# Mutating a minibinder against a HAD-superfamily phosphatase

We started from a helical minibinder of 64 residues, modelled against a helical face of a phosphatase/phosphohexomutase of the HAD superfamily from Candidatus Dependentiae.

The target sequence, possibly one domain of the protein: MKIKAIIFDMDGTIIDTTDIWSKATDELIRLQKPDITPELLQAISKDIHGLALKATCNLIKDCLNSTDSVEELVNKKINIVSQLYSKGINFIPGFQEFYNYLKVRKLDTAVATNADAYSLKLAKTMLKLDNFFGNHIYDISYVNNIHKPNPDVYLYALNKINRQSNQCIAIEDSANGIKAAKSAGIFCIGINTSGDLETLSEADYIVDKYQDIDLDEISFKYF

The starting binder: SNNLDFVLDEPFLNWLVEVMEDMSPKAEREFLSNQFKFFGVEDPDEQRLVLERLEEVRERRRRQ

The binder sat mainly on its second and third helices. Its Phe12, Trp15 and Phe39 gathered around the target's Tyr118, with Phe38 nearby on Leu122, while its Val19 and Phe31 leaned on the target's Ile78. Polar links included a salt bridge from the binder's Asp9 to the target's Lys121.

No experimental affinities back what follows; structures and outcomes alike were computed. A script chose the mutations, and each mutant was built from and compared with the best design so far, the current lead.

## F31W

My read on F31W was a large loss in predicted affinity. The binder's Phe31, in helix 3, had rested against the target's Asn75 and Ile78. With tryptophan there, the binder found no reliable placement. I would infer that the larger double ring did not fit between the helices.

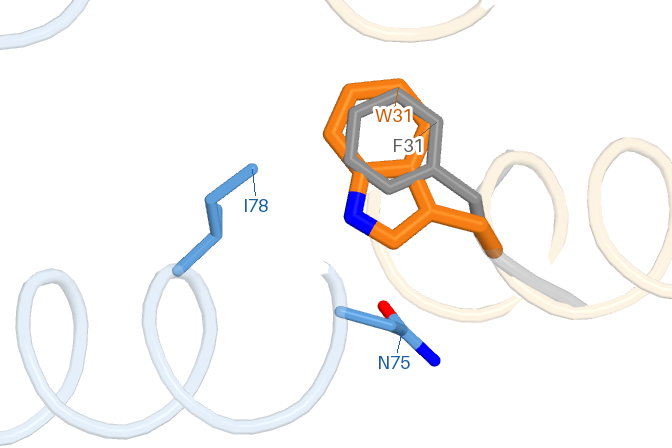
F31W laid onto the earlier pose, with the old side chain in gray, the new one in orange and the target's Asn75 and Ile78 in blue. These views use one predicted model apiece and draw its polar contacts as dashes; the text counts only contacts that most of the models share.

## F31Y

Next came F31Y, whose modelled binding was far weaker than that of the current lead. Tyrosine adds only a hydroxyl to the ring that lay on the target's Asn75 and Ile78, yet no convincing complex formed. That hydroxyl may have lacked either room or a hydrogen-bonding partner.

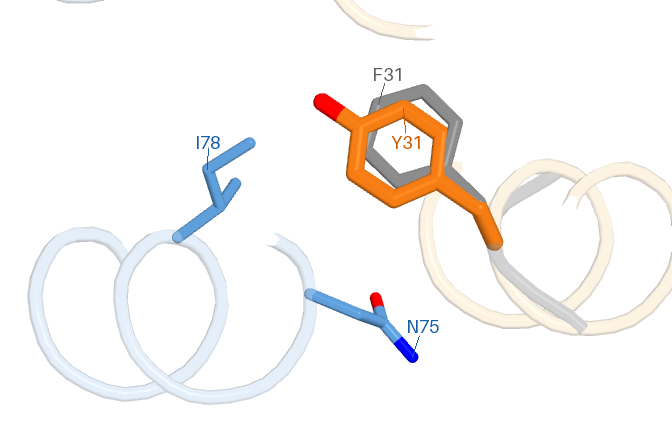
F31Y laid onto the earlier pose, beside the target's Asn75 and Ile78.

## F12E

Swapped into the current lead, F12E severely impaired predicted binding. The binder's Phe12, in helix 2, had packed against the target's Tyr118 and Lys121, and the mutant had no trustworthy pose. Glutamate might seem a natural partner for lysine, but lysine also has a long hydrocarbon stem. Covering that stem and the tyrosine ring probably mattered more than matching the charge.

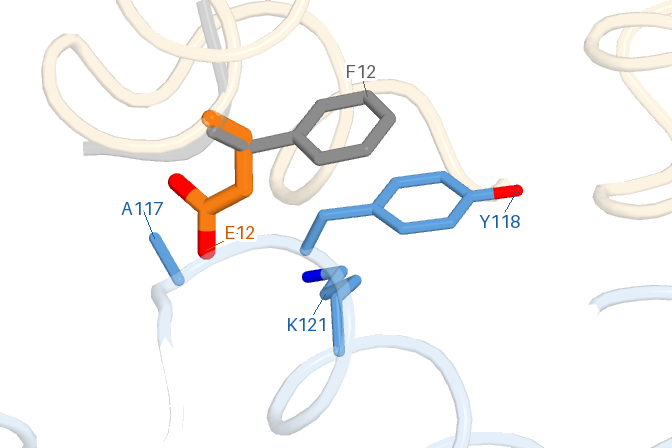
F12E with the target's Ala117, Tyr118 and Lys121.

## F39W

Our calculations indicated that F39W strongly disfavored complex formation. From helix 3, the binder's Phe39 had nestled among the target's Tyr118, Lys121 and Leu122. Tryptophan kept the aromatic character, but the docking became uncertain, which suggested little room for a bigger ring.

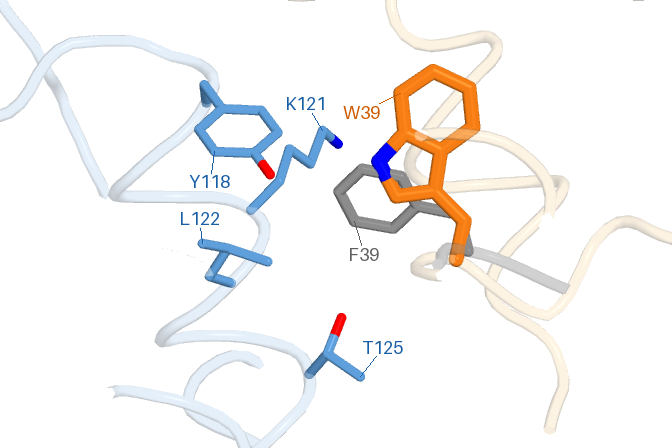
F39W among the target's Tyr118, Lys121, Leu122 and Thr125.

## D9Y and F38M

After D9Y and F38M, the binder was expected to hold on far more loosely than the current lead. Its loop residue Asp9 gave up the charge that paired with the target's Lys121. In helix 3, flexible methionine replaced the ring that lay on the target's Ser82, Ser86 and Leu122. No dependable pose emerged, and either mutation could have been responsible.

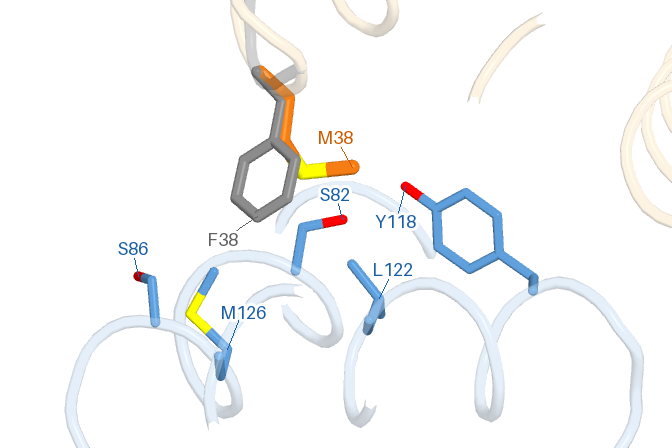
F38M laid onto the earlier pose, near the target's Ser82, Ser86, Tyr118, Leu122 and Met126.

## E21W and F38H

For E21W with F38H, the computed verdict was heavily destabilizing for binding. The binder's Glu21, in helix 2, had only grazed the target's Lys54, whereas its Phe38 had sat against Ser82, Ser86 and Leu122. The mutant could not be placed with confidence. Histidine, smaller and more polar, may have covered the leucine poorly, though I could not separate that from the added tryptophan.

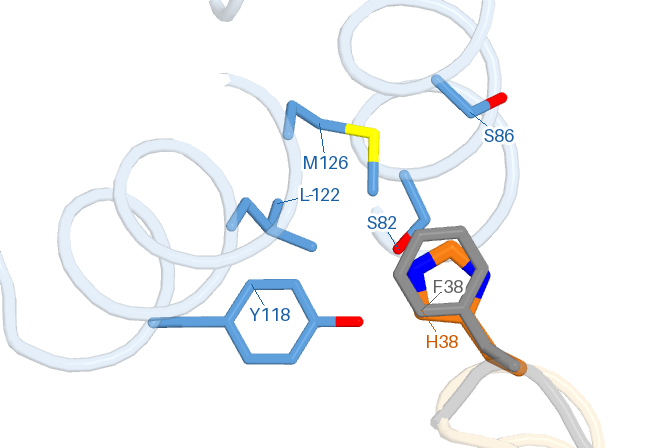
F38H laid onto the earlier pose, near the target's Ser82, Ser86, Tyr118, Leu122 and Met126.

## Q35R

I read Q35R as a gain in predicted affinity. The binder's Gln35, in helix 3, had packed on the target's Tyr118 and hydrogen-bonded to it. Arginine did both and added a hydrogen bond to the target's Asn79. Its length and multiple donor groups presumably let it bridge the two target helices.

Elsewhere, the binder's Ser24 and Ala27 engaged the target's Glu71, through a backbone hydrogen bond and packing respectively. This mutant became the current lead, and Q35R was carried forward.

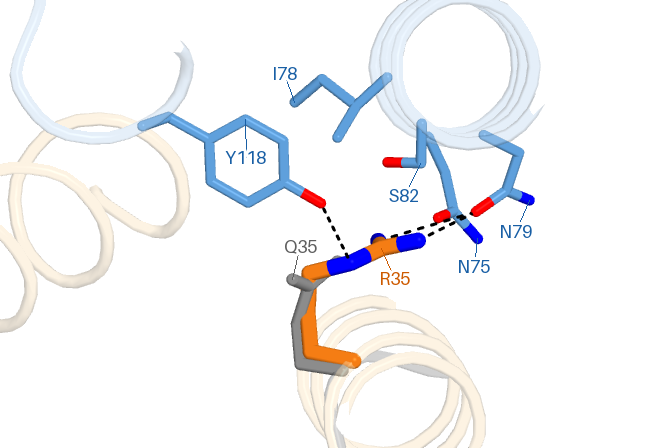
Q35R with the target's Asn75, Ile78, Asn79, Ser82 and Tyr118.

## M20Q

The M20Q mutant's modelled binding was weaker than that of the current lead. Neither side chain at this helix 2 position touched the target consistently. The binder's Arg35 picked up packing on the target's Ile78, while its Trp15 lost the target's Trp21. These shifts did not clearly explain the result; perhaps methionine supported the binder's own fold better than polar glutamine.

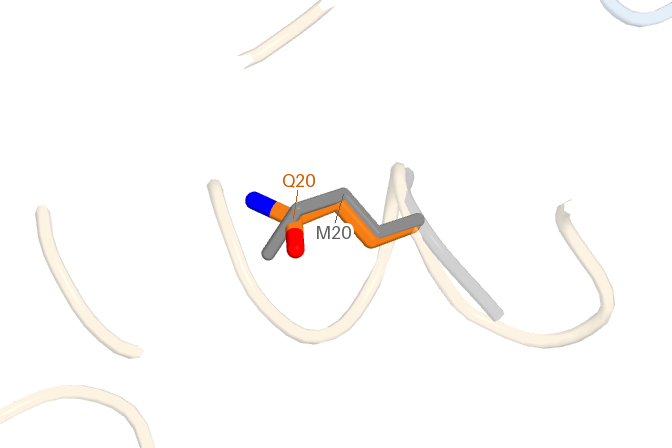
M20Q, with no target residue close enough to be drawn.

## D5P

Introduced into the current lead, D5P left predicted binding about the same. Aspartate and proline alike only brushed the target's Lys121 from helix 1, so this position apparently contributed little. The mutation was not kept.

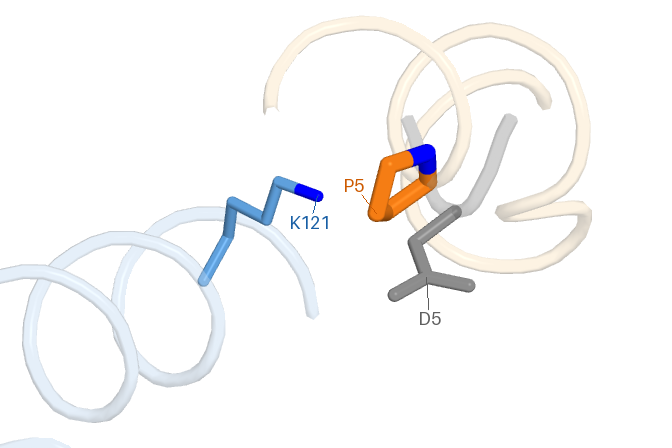
D5P near the target's Lys121.

## F12E and R35K

The calculations had F12E with R35K strongly disfavoring the complex, which no longer took a definite pose. The binder lost its ring on the target's Tyr118 and Lys121, and the arginine that bonded to Asn79 and Tyr118 became a shorter lysine. F12E alone had already done comparable damage to the starting design, so we learned little about lysine.

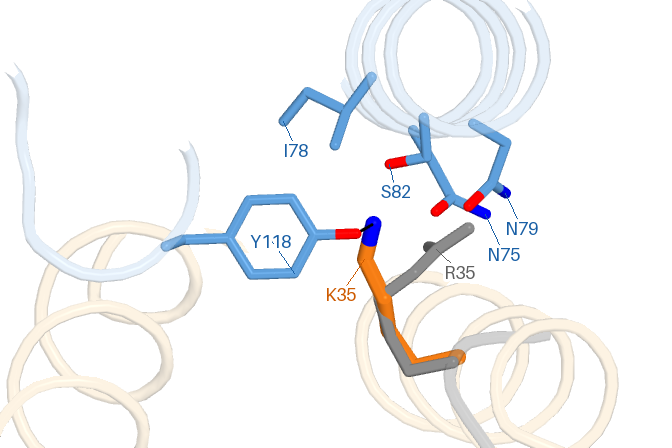
R35K with the target's Asn75, Ile78, Asn79, Ser82 and Tyr118.

## N34Y and F38L

With N34Y and F38L, the predicted grip was far looser than the current lead's. Both lay in helix 3, where Asn34 had hydrogen-bonded to the target's Asn75 and Phe38 had covered the patch around Leu122. No credible arrangement was found. Tyrosine may have crowded its site, or leucine may have covered too little surface; the pair could not tell us which.

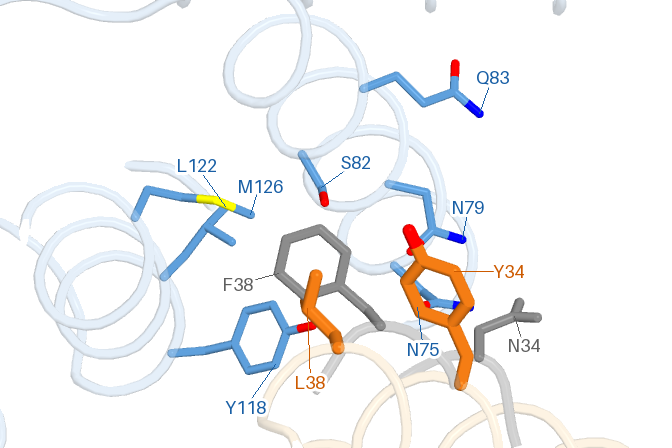
F38L and N34Y with the target's Asn75, Asn79, Ser82, Gln83, Tyr118, Leu122 and Met126.

## F12W and R35E

The computed verdict on F12W with R35E was destabilizing for binding. The binder still docked, with Trp12 on the target's Tyr118 and Lys121, as phenylalanine had been. Its Glu35 kept the packing and hydrogen bond with Tyr118 but lost the bond to the target's Asn79.

At one end, the binder's Phe6 gained a backbone hydrogen bond to the target's Lys121, Asp9 a salt bridge to Lys124, and Phe39 packing on Thr125. At the other, its Ser24 and Asn34 lost their bonds to the target's Glu71 and Asn75. Neither mutation could be blamed alone, but a larger aromatic at position 12 was at least compatible with the pose.

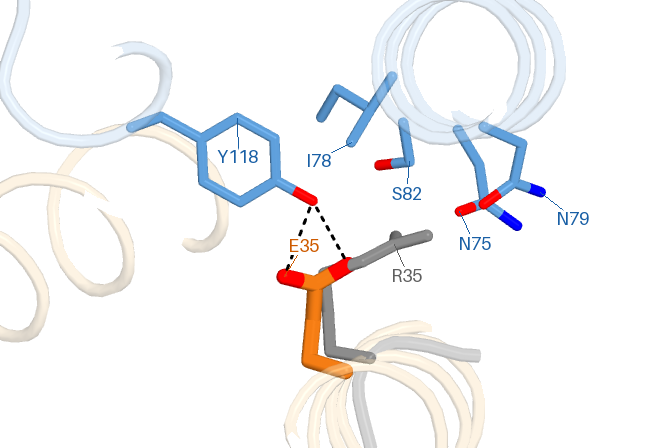
R35E with the target's Asn75, Ile78, Asn79, Ser82 and Tyr118.

## F12G

My reading of F12G was a steep drop in predicted affinity, with no reliable pose. Glycine left no side chain to cover the target's Tyr118 and Lys121, and it also tends to loosen helices. Since glutamate had fared as badly, the missing ring seemed the likeliest common cause.

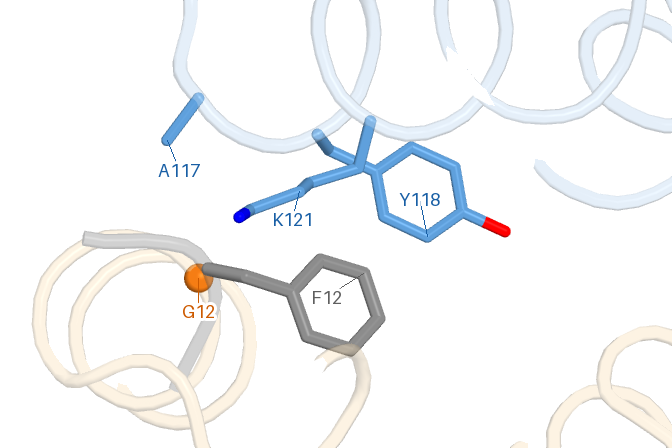
F12G with the target's Ala117, Tyr118 and Lys121.

## R35L

For the R35L mutant, modelled binding was far weaker than the current lead's. Leucine could not make arginine's hydrogen bonds to the target's Asn79 and Tyr118, and the binder's placement became uncertain. Glutamine, arginine and glutamate had all bonded to Tyr118 in docked designs, so I inferred that this position needed a polar tip.

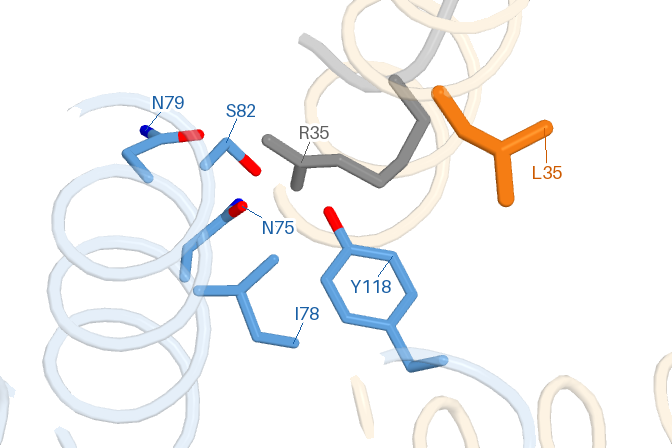
R35L with the target's Asn75, Ile78, Asn79, Ser82 and Tyr118.

## D5P and F31H

Placed in the current lead, D5P and F31H greatly impaired predicted binding and left no convincing complex. D5P, at the fringe near the target's Lys121, had been neutral alone, which pointed to F31H. Histidine was probably too small or too polar to replace the binder's phenylalanine against the target's Asn75 and Ile78.

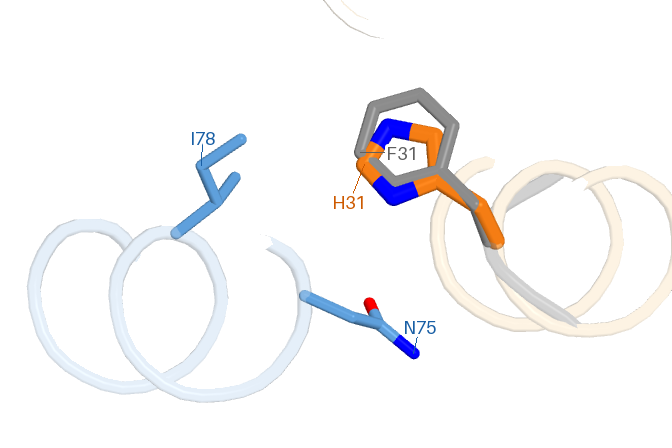
F31H laid onto the earlier pose, beside the target's Asn75 and Ile78.

## F31M and F38S

Our calculations showed F31M with F38S to be very unfavorable for complex formation. Helix 3 lost the ring on the target's Asn75 and Ile78 as well as the ring on Ser82, Ser86 and Leu122, and no settled pose remained. Flexible methionine and small, polar serine presumably offered too little packing, though their shares were unknown.

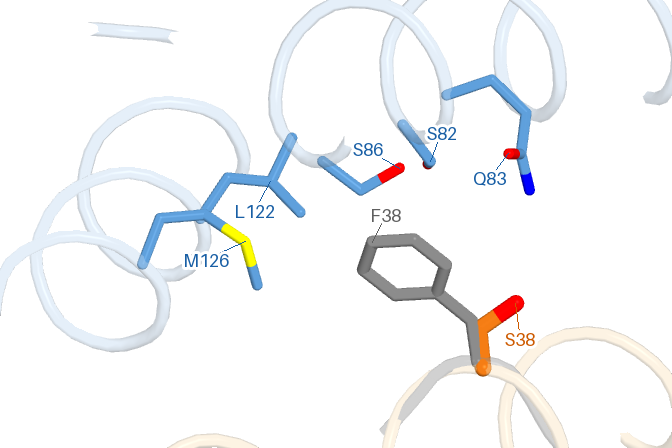
F38S laid onto the earlier pose, near the target's Ser82, Gln83, Ser86, Leu122 and Met126.

## F12L and E21V

After F12L and E21V, the binder was predicted to hold far more loosely than the current lead, and its pose was unresolved. Leucine offered the target's Tyr118 and Lys121 a nonpolar side chain without a flat face, which fitted an apparent need for a ring. However, valine is a poor helix former, so E21V could have contributed despite its marginal position near the target's Lys54.

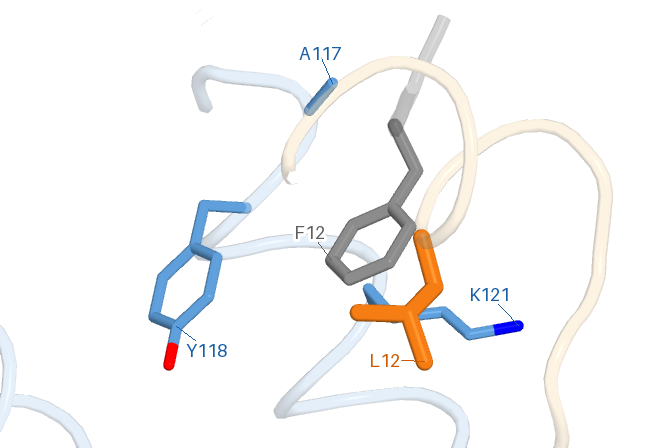
F12L laid onto the earlier pose, near the target's Ala117, Tyr118 and Lys121.

## A27L and R58K

For A27L with R58K, the computed verdict was stabilizing for binding. In helix 3, Ala27 had touched only the target's Glu71, while leucine also reached Glu72 and Asn75. Position 58, in helix 4, made no lasting target contact with either side chain. Leucine lying along the glutamates' hydrocarbon stems was a plausible explanation, but neither mutation was tested alone.

The binder's Glu30 now hydrogen-bonded to the target's Asn75, and its Asn34 no longer did. Its Asp22 packed against the target's Glu71 despite their like charges, while its Ser24 lost that glutamate and its Trp15 lost the target's Trp21. Both mutations were carried forward.

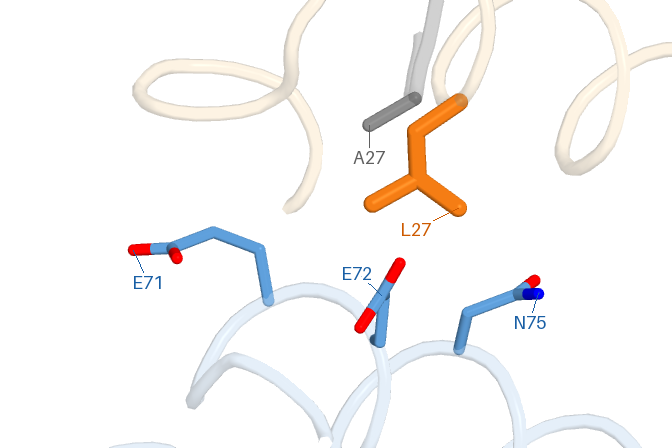
A27L with the target's Glu71, Glu72 and Asn75.

## The final design

That last mutant was the best overall, carrying Q35R, A27L and R58K. Its interface was confidently modelled, and its predicted binding was far better than the starting design's.

Its sequence: SNNLDFVLDEPFLNWLVEVMEDMSPKLEREFLSNRFKFFGVEDPDEQRLVLERLEEVKERRRRQ

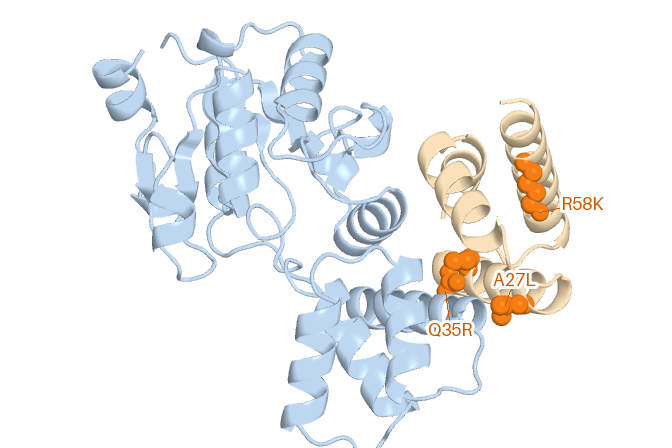
The whole final complex, with the target in pale blue, the binder in pale orange and the side chains that differ from the start as orange spheres.

## What this target wanted from a binder

The predictions favored aromatic packing around the target's Ile78, Tyr118, Lys121 and Leu122. Binder position 31 preferred phenylalanine to larger or more polar rings, position 39 preferred it to tryptophan, and position 12 kept a pose only with an aromatic. Phe38 also looked worth keeping, although it was never mutated alone. The binder's Trp15 and Val19 completed this surface but went untested.

At position 35, the predictions favored a long hydrogen-bond donor, arginine, linking the target's Asn79 and Tyr118. At position 27, leucine across the target's Glu71, Glu72 and Asn75 appeared useful, with the caveat that R58K accompanied it. Around the rim, the final model paired the binder's Asp9 and Asp22 with the target's Lys121 and Lys54.

The predictions argued against enlarging the rings at 31 and 39, removing the ring at 12, putting leucine at 35, or assuming that a residue away from the target, such as the binder's Met20, was free to change.